# Side-chain replacements in a minibinder against a DUF892 family protein

The target was a DUF892 family protein from Paraflavitalea soli.

Target sequence: MQEMAAKQEDDLMLFFNNALKKMYWAEKNIERLLDQMHVEAFSINLKNTIEIHQLQTRRHIQRLEQVFKERELKPEGRFCEALKGLLNDAMVGFSDTVRKTRIRDVAISTCLLKITHYEMATYTMLIHMAQAIGWHAIVDLLHQNLAEEKEIVTELDRRPY

Starting binder sequence: SARERYLARARRDFLRGLREIFADNDAARADPDLGEADKAAADDEFQDRLFGLLEEYRRLQDR

Predicted structure:
Amino acid sequence: MQEMAAKQEDDLMLFFNNALKKMYWAEKNIERLLDQMHVEAFSINLKNTIEIHQLQTRRHIQRLEQVFKERELKPEGRFCEALKGLLNDAMVGFSDTVRKTRIRDVAISTCLLKITHYEMATYTMLIHMAQAIGWHAIVDLLHQNLAEEKEIVTELDRRPY
Amino acid sequence: SARERYLARARRDFLRGLREIFADNDAARADPDLGEADKAAADDEFQDRLFGLLEEYRRLQDR
Repeated sequence: MQEMAAKQEDDLMLFFNNALKKMYWAEKNIERLLDQMHVEAFSINLKNTIEIHQLQTRRHIQRLEQVFKERELKPEGRFCEALKGLLNDAMVGFSDTVRKTRIRDVAISTCLLKITHYEMATYTMLIHMAQAIGWHAIVDLLHQNLAEEKEIVTELDRRPY
Repeated sequence: SARERYLARARRDFLRGLREIFADNDAARADPDLGEADKAAADDEFQDRLFGLLEEYRRLQDR
């Protein structure tokens, strides 16, 4: 019983570490995507939302690096198939729309909304694992990232196409 | 028109490049002879190629 519970916690820690690395890789890619989307966006309201998102993503990366430090792990990314798929869909959408138009802004907003919900789901899962293990400082860092993702969803909802 | 044919070619080239970038990364990740460091380098290259392709497509559309 006690040996089984200790093994289950070790497995949960491995799952957490792997998910953390995938989220780190994802945030680095999202940072670059946001830079490109800022150039591509037409409306001032969408550009302003992207600027907020850019700043928050930089903070998310910094907090994830602090999580790595708390875990005594080197900050390194691991490939995320889910984000790779979202990037592909975004690039196809860009090929199908004309730059600096309202329809391109719809494609950008759709991509950002999907990405933000992916991030919310991932941060929620990381928080649950950290809570189950008892890593309270890590929970606090991840909650800040999750709260900021929820703010972006609110901003996207204020700007209907 | 000449403009429409130009943009159609640019779009085809972009989609071909996209498929090549994804296929190259898939192959690297599936390669049993690549260690984890080499796979990580391939993932970094994937990132650079992807965003470089998008930037080039944007420049062609601006012509």

All structures and effects on binding described here were computed by a predictive model, not measured.

## Step 1: R58Q

R58, on the binder's second helix, lay against target V39, E40 and R99. In the predictions, R58Q appeared to be neutral, and the starting design was kept. Glutamine left V39 but still touched R99 and formed a hydrogen bond with E40. A positive charge therefore seemed dispensable between these oppositely charged neighbors.

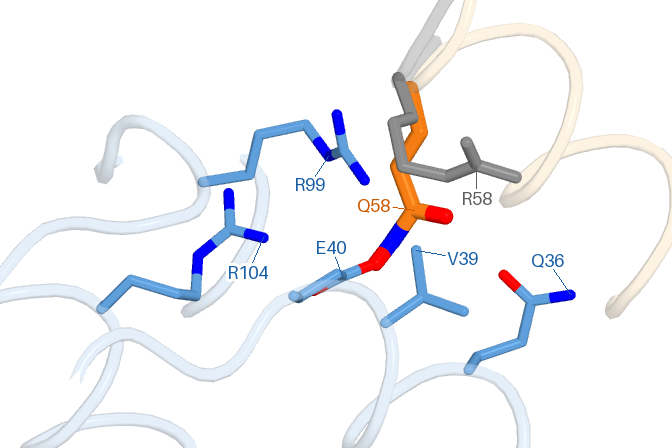
R58Q beside target V39, E40 and R99, with the old side chain gray, the new one orange and target residues blue. These views use one predicted model apiece and draw its polar contacts as dashes; some don't hold up in repeat predictions, and the text doesn't count them.

## Step 2: L54E

Binder L54, one helical turn earlier, rested on target Q36, M91 and F94. Variant L54E showed a predicted loss in affinity and was dropped. The model could not place it reliably on the target. A carboxylate is costly to strip of water, and this largely nonpolar patch probably offered little compensation.

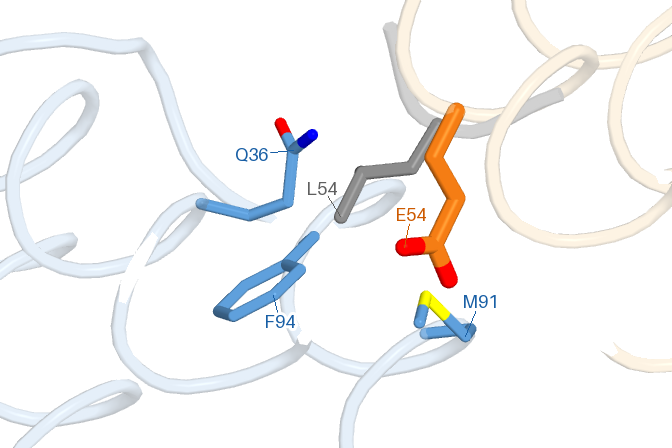
L54E, laid onto the earlier design's pose, near target Q36, M91 and F94.

## Step 3: F22Y

F22, on the binder's first helix, leaned against target K84 and N88. When F22Y was introduced, predicted binding improved greatly, and the variant became the best design so far. Tyrosine preserved both contacts and added hydrogen bonds to the backbone of those same residues. Its hydroxyl probably anchored a ring that was already well placed.

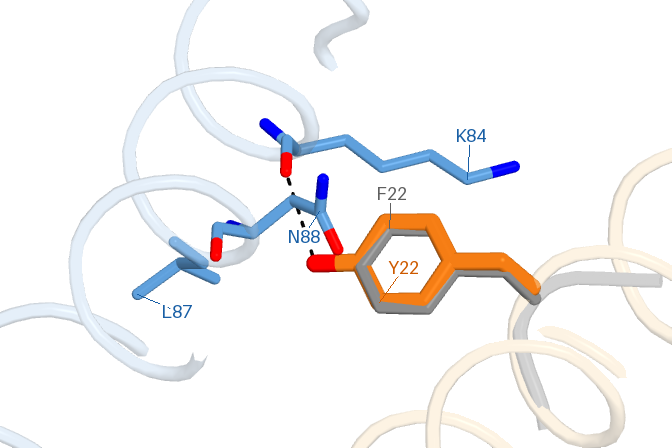
F22Y with target K84, L87 and N88.

## Step 4: F14L

F14, also on the binder's first helix, covered target M91 and S95. According to the structural model, F14L sharply decreased binding, so phenylalanine stayed. Leucine touched S95 but no longer M91. Hydrophobicity alone was apparently insufficient without the reach and shape of the phenyl ring.

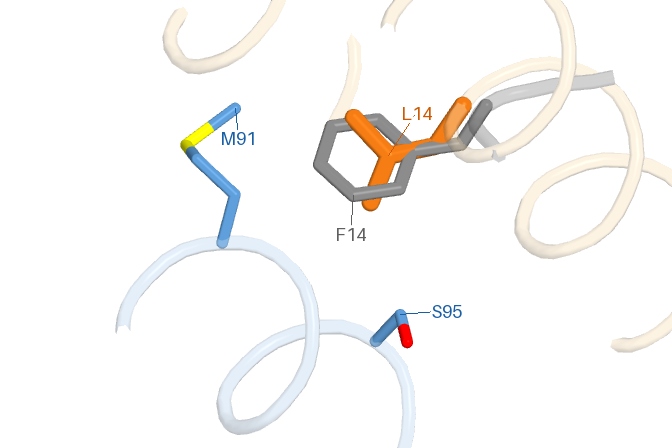
F14L with target M91 and S95.

## Step 5: F46N

F46, on the binder's second helix, sat against target W25 and K84. With F46N, the modelled binder gripped the target far worse, and the replacement was discarded. Asparagine made no lasting contact. Binder Q47 now touched target W25, but binder Y22 lost its hydrogen bond to the target K84 backbone. The large ring had probably both covered nonpolar surface and helped hold the tyrosine in register.

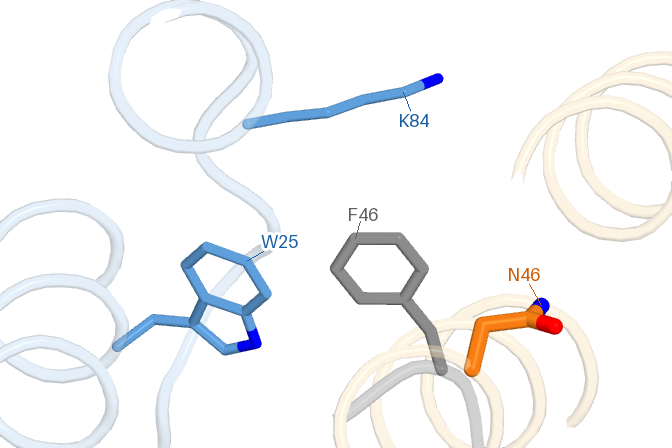
F46N with target W25 and K84.

## Step 6: Y22Q/Y57T

Binder Y22 was hydrogen-bonded to target K84 and N88, while Y57, on the second helix, touched target S95. With the binder carrying Y22Q/Y57T, its expected affinity fell steeply, and neither replacement was kept. No dependable bound arrangement emerged. Removing two aromatic rings plausibly cost too much contact surface, although the damage could not be apportioned between them.

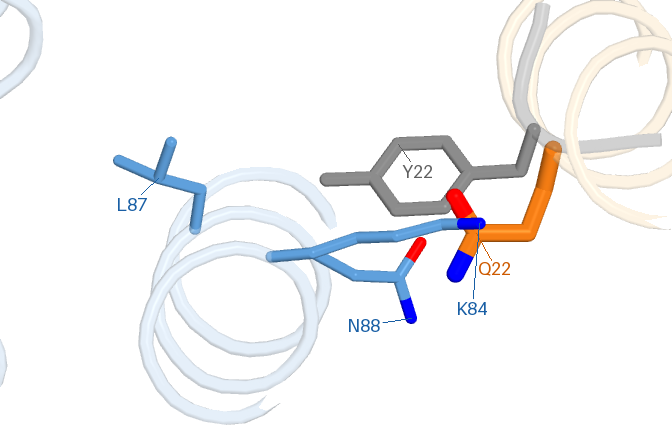
Y22Q with target K84, L87 and N88.

## Step 7: L54V

Binder L54 still lay on target Q36, M91 and F94. L54V appeared to compromise predicted binding and was set aside. Valine retained Q36 and M91 but lost F94. Elsewhere, binder L15 shifted from target S95 to V92, and binder R11 and Q47 gained hydrogen bonds to target S95 and the K28 backbone, respectively. These changes did not clearly explain the decline, though valine's branching near the backbone generally suits helices poorly.

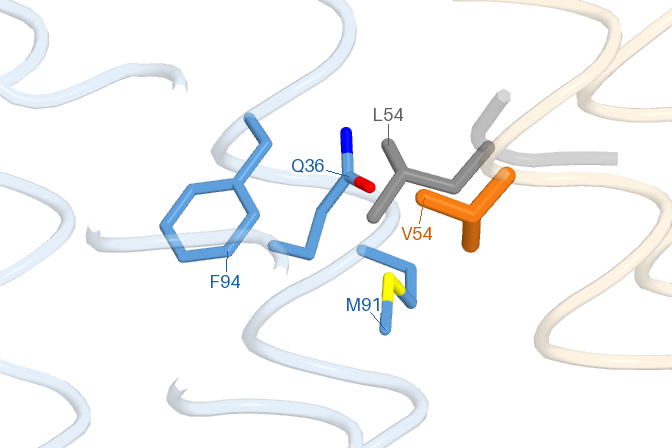
L54V with target Q36, M91 and F94.

## Step 8: Y22F/Y57F

Binder Y22 hydrogen-bonded to the target backbone at K84 and N88, and binder Y57 rested on target S95. Variant Y22F/Y57F gave a computed loss in affinity, so both tyrosines remained. Both rings kept their neighbors, but the hydrogen bonds from position 22 vanished. Given step 3, that missing hydroxyl was the likely cause, while the effect of Y57F remained unresolved.

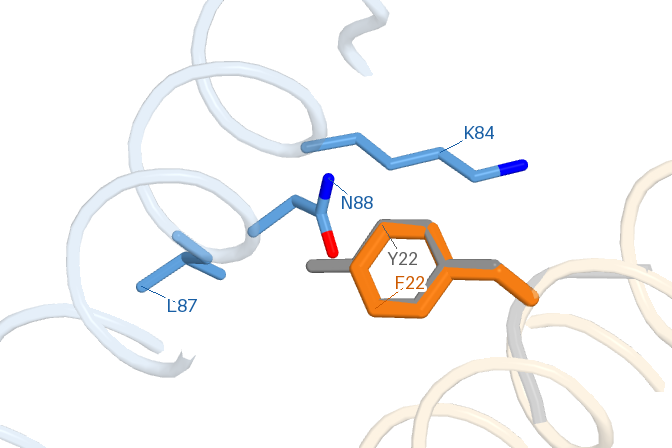
Y22F with target K84, L87 and N88.

## Step 9: Q47A/L54A

On the binder's second helix, Q47 touched target N29, and L54 touched target Q36, M91 and F94. When Q47A/L54A was introduced, modelled binding improved, making this the best design so far. A47 only grazed target N29 and R32, while A54 kept Q36 and M91.

The contacts offered no obvious reason for the gain. Alanine favors helices, and smaller side chains may have let this one settle more comfortably, but neither replacement was tested alone. Since A54 also lacked the F94 contact, losing it was unlikely to be the whole explanation in step 7.

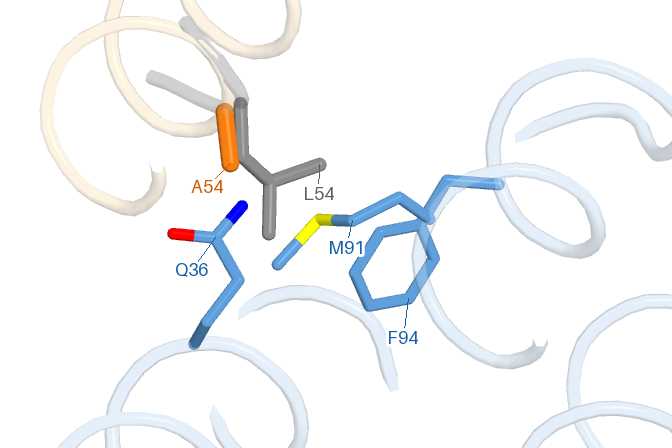
L54A with target Q36, M91 and F94.

## Step 10: R58D

Binder R58 now touched target V39 and R99, close to the latter's positive charge. According to the model, R58D decreased binding, and arginine was retained. Aspartate formed a salt bridge with R99 but brought its negative charge near target E40, and binder L15 lost contact with target S95. One repulsion had apparently been traded for another, using a shorter side chain less able to adjust than arginine or glutamine.

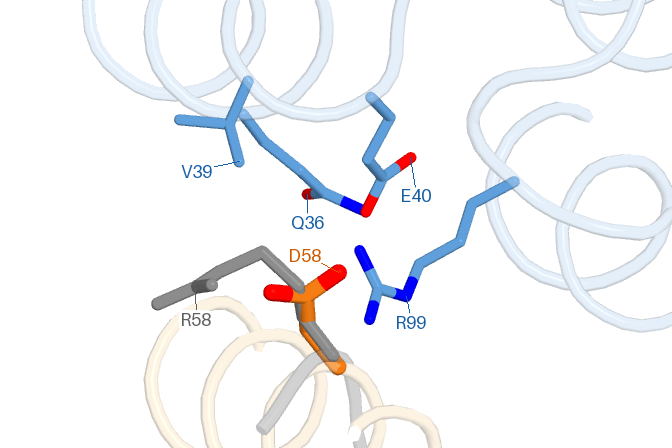
R58D with target V39, E40 and R99.

## Step 11: F14W

Binder F14 spanned target M91 and S95. With F14W, the binder was predicted to grip the target worse, and the variant was dropped. Tryptophan touched M91 but not S95, and neighboring binder L15 also left S95. Together with step 4, this suggested a close size requirement, since both the smaller and the larger side chain held only one of the two partners.

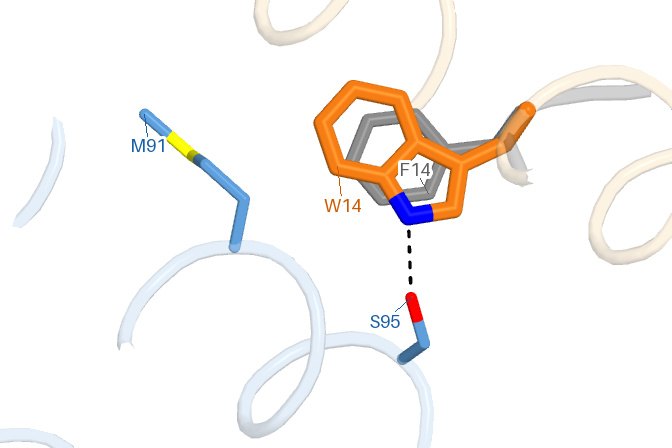
F14W with target M91 and S95.

## Step 12: L50F

L50, on the binder's second helix, nestled against target L87 and M91. Once the binder carried L50F, its computed affinity fell, so leucine stayed. Phenylalanine kept both contacts, and binder F51 gained one with target N29. However, binder L18 and F51 lost target M91, and binder L15 lost target S95. The extra bulk probably displaced neighbors that already fitted well.

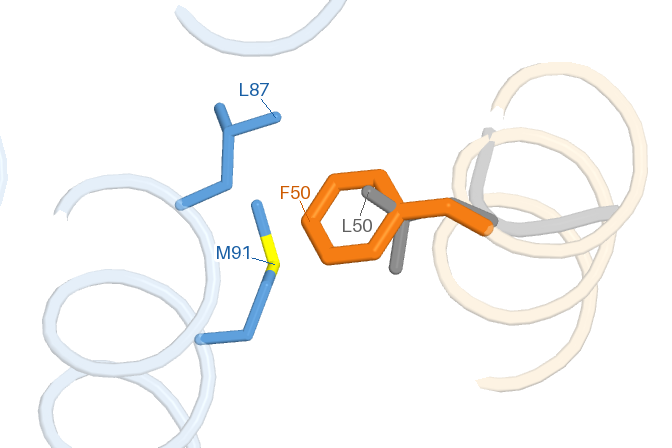
L50F with target L87 and M91.

## Step 13: A47K/E55L

On the binder's second helix, A47 brushed target N29 and R32, and E55 made only marginal contact with target Q36. In the predictions, A47K/E55L appeared to compromise binding severely and was not kept. The model found no convincing placement for the binder. Lysine may have crowded the interface or repelled target R32, but a contribution from E55L could not be excluded.

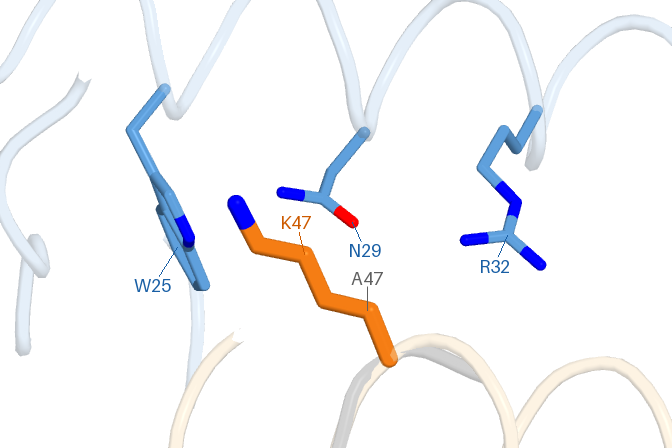
A47K, laid onto the earlier design's pose, near target W25, N29 and R32.

## Step 14: F51Y

F51, on the binder's second helix, lay across target R32, L33 and M91. Variant F51Y showed a predicted loss in affinity and was discarded. Tyrosine kept those contacts and hydrogen-bonded to both the backbone and side chain of target N29, while binder R29 lost a salt bridge to target E81. The new bonds may not have repaid the cost of burying a hydroxyl. The same chemical change that helped at position 22 thus did not transfer to this site.

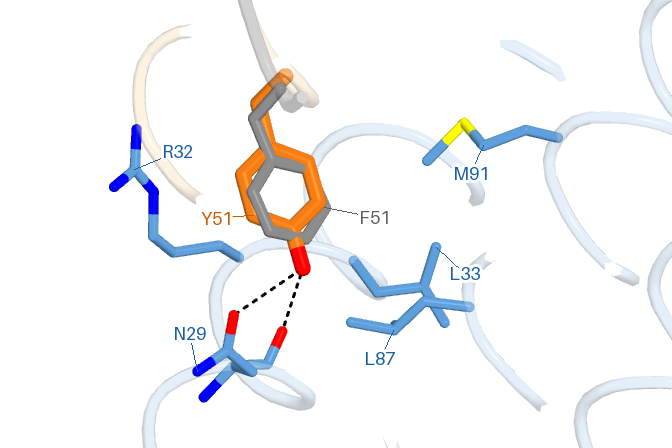
F51Y with target N29, R32, L33 and M91.

## Step 15: L34D

L34, in the binder's loop, had no persistent contact with the target. When L34D was introduced, modelled binding declined, and leucine was retained. Aspartate made no lasting target contact either, and the only change noted was that binder F51 now touched target N29. The contacts left the result unexplained, although an indirect effect through the loop was possible.

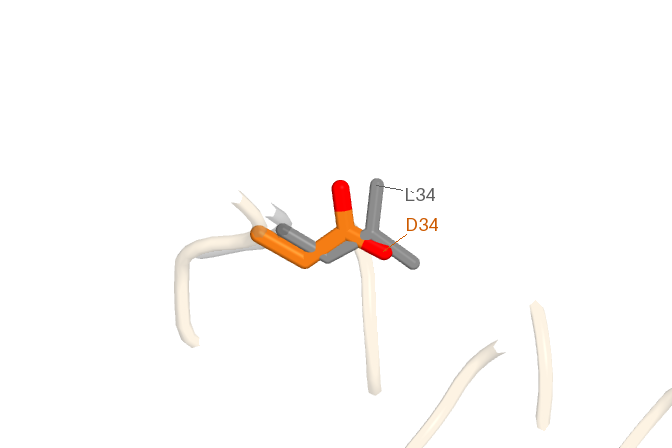
L34D, with no target residue close enough to be drawn.

## Step 16: F14L

Binder F14 still bridged target M91 and S95, now in a design containing Q47A/L54A. According to the structural model, F14L decreased binding here too and was not adopted. The penalty was milder than in step 4, but leucine again reached only S95. The repetition strengthened the inference that position 14 needed to cover both residues.

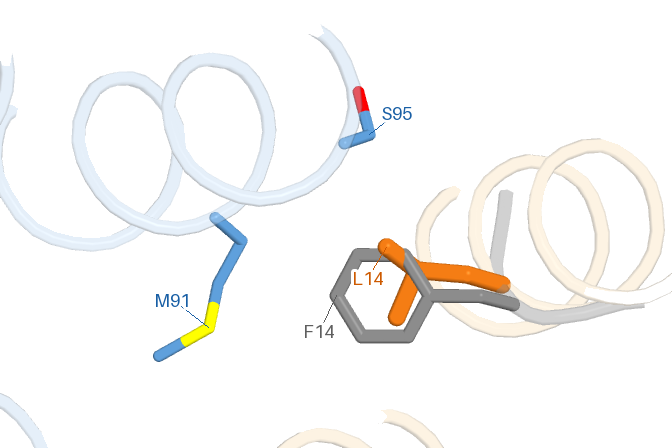
F14L with target M91 and S95.

## Step 17: R11K/Y22F

R11, on the binder's first helix, touched target S95, hydrogen-bonded to its backbone and formed a salt bridge with target D96. Binder Y22 was hydrogen-bonded to target K84 and N88. With R11K/Y22F, the modelled binder gripped the target worse, and both replacements were dropped.

Lysine preserved the salt bridge and the S95 contact, and phenylalanine kept its neighbors, but neither made the backbone hydrogen bonds. Binder L15 also left target S95. The missing bonds probably mattered, though R11K was not assessed separately.

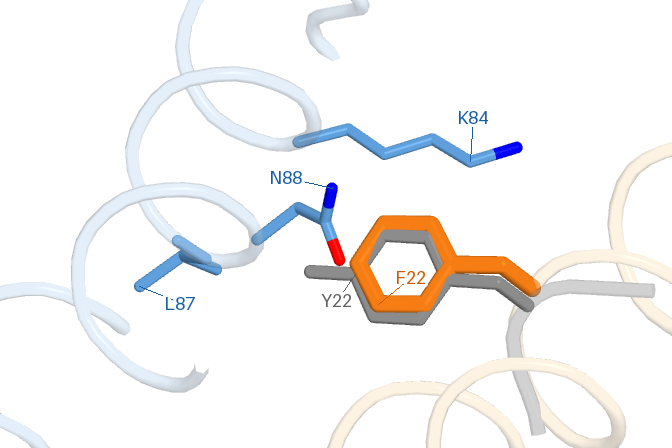
Y22F with target K84, L87 and N88.

## Step 18: N25H

N25, on the binder's first helix, touched target F79 and hydrogen-bonded to target K84. With the binder carrying N25H, its expected affinity rose, and the replacement was kept. Histidine preserved both interactions and also lay against K84, probably because its ring supplied more surface while remaining able to hydrogen-bond. Binder R29 lost its salt bridge to target E81, so the same loss in step 14 was unlikely to explain that decline alone.

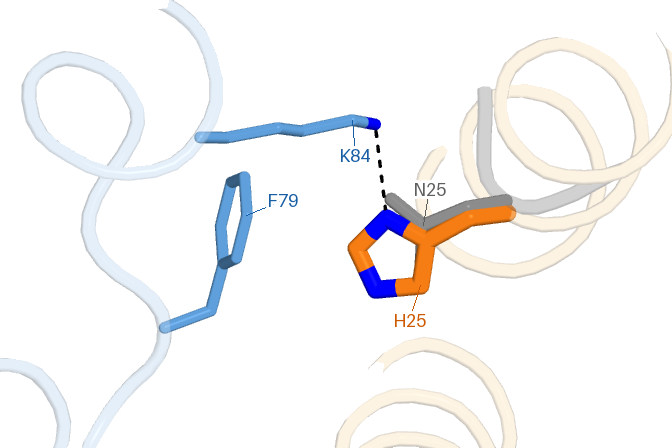
N25H with target F79 and K84.

## The final design and the target's preferences

The best design overall carried F22Y/N25H/Q47A/L54A. Its interface was modelled with confidence, and its predicted binding was far better than that of the starting design.

Final binder sequence: SARERYLARARRDFLRGLREIYADHDAARADPDLGEADKAAADDEFADRLFGLAEEYRRLQDR

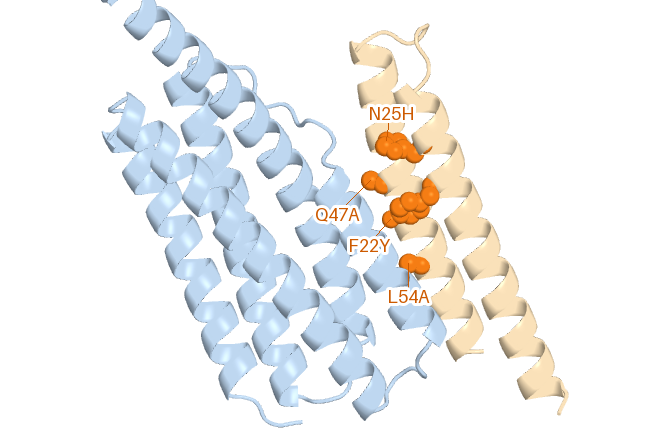
The final complex, with the target pale blue, the binder pale orange and side chains differing from the start shown as orange spheres.

The predictions favored closely fitted nonpolar side chains around target M91: phenylalanine at binder positions 14 and 51 and leucine at 50, accompanied by the untested L18. Around target K84, they favored phenylalanine at binder position 46, tyrosine at 22 for its backbone hydrogen bonds, and histidine at 25 for combining contact surface with a hydrogen bond. Alanines at 47 and 54 were favored as a pair.

Salt bridges completed the modelled interface, joining binder R11, D26, D48 and D62 to target D96, K84, R32 and R99, respectively, although none was tested in isolation. Binder position 58 accepted a long polar side chain, either arginine or glutamine.

The predictions argued against acidic residues at binder positions 34, 54 and 58, valine at 54, and lysine at 47 combined with leucine at 55. They also disfavored resizing F14, enlarging L50, adding a hydroxyl to F51, or giving up the ring of F46 or the hydroxyl of Y22. New hydrogen bonds and salt bridges did not guarantee a predicted gain, and the most favorable single replacement added hydrogen bonds while leaving its ring's existing contacts intact.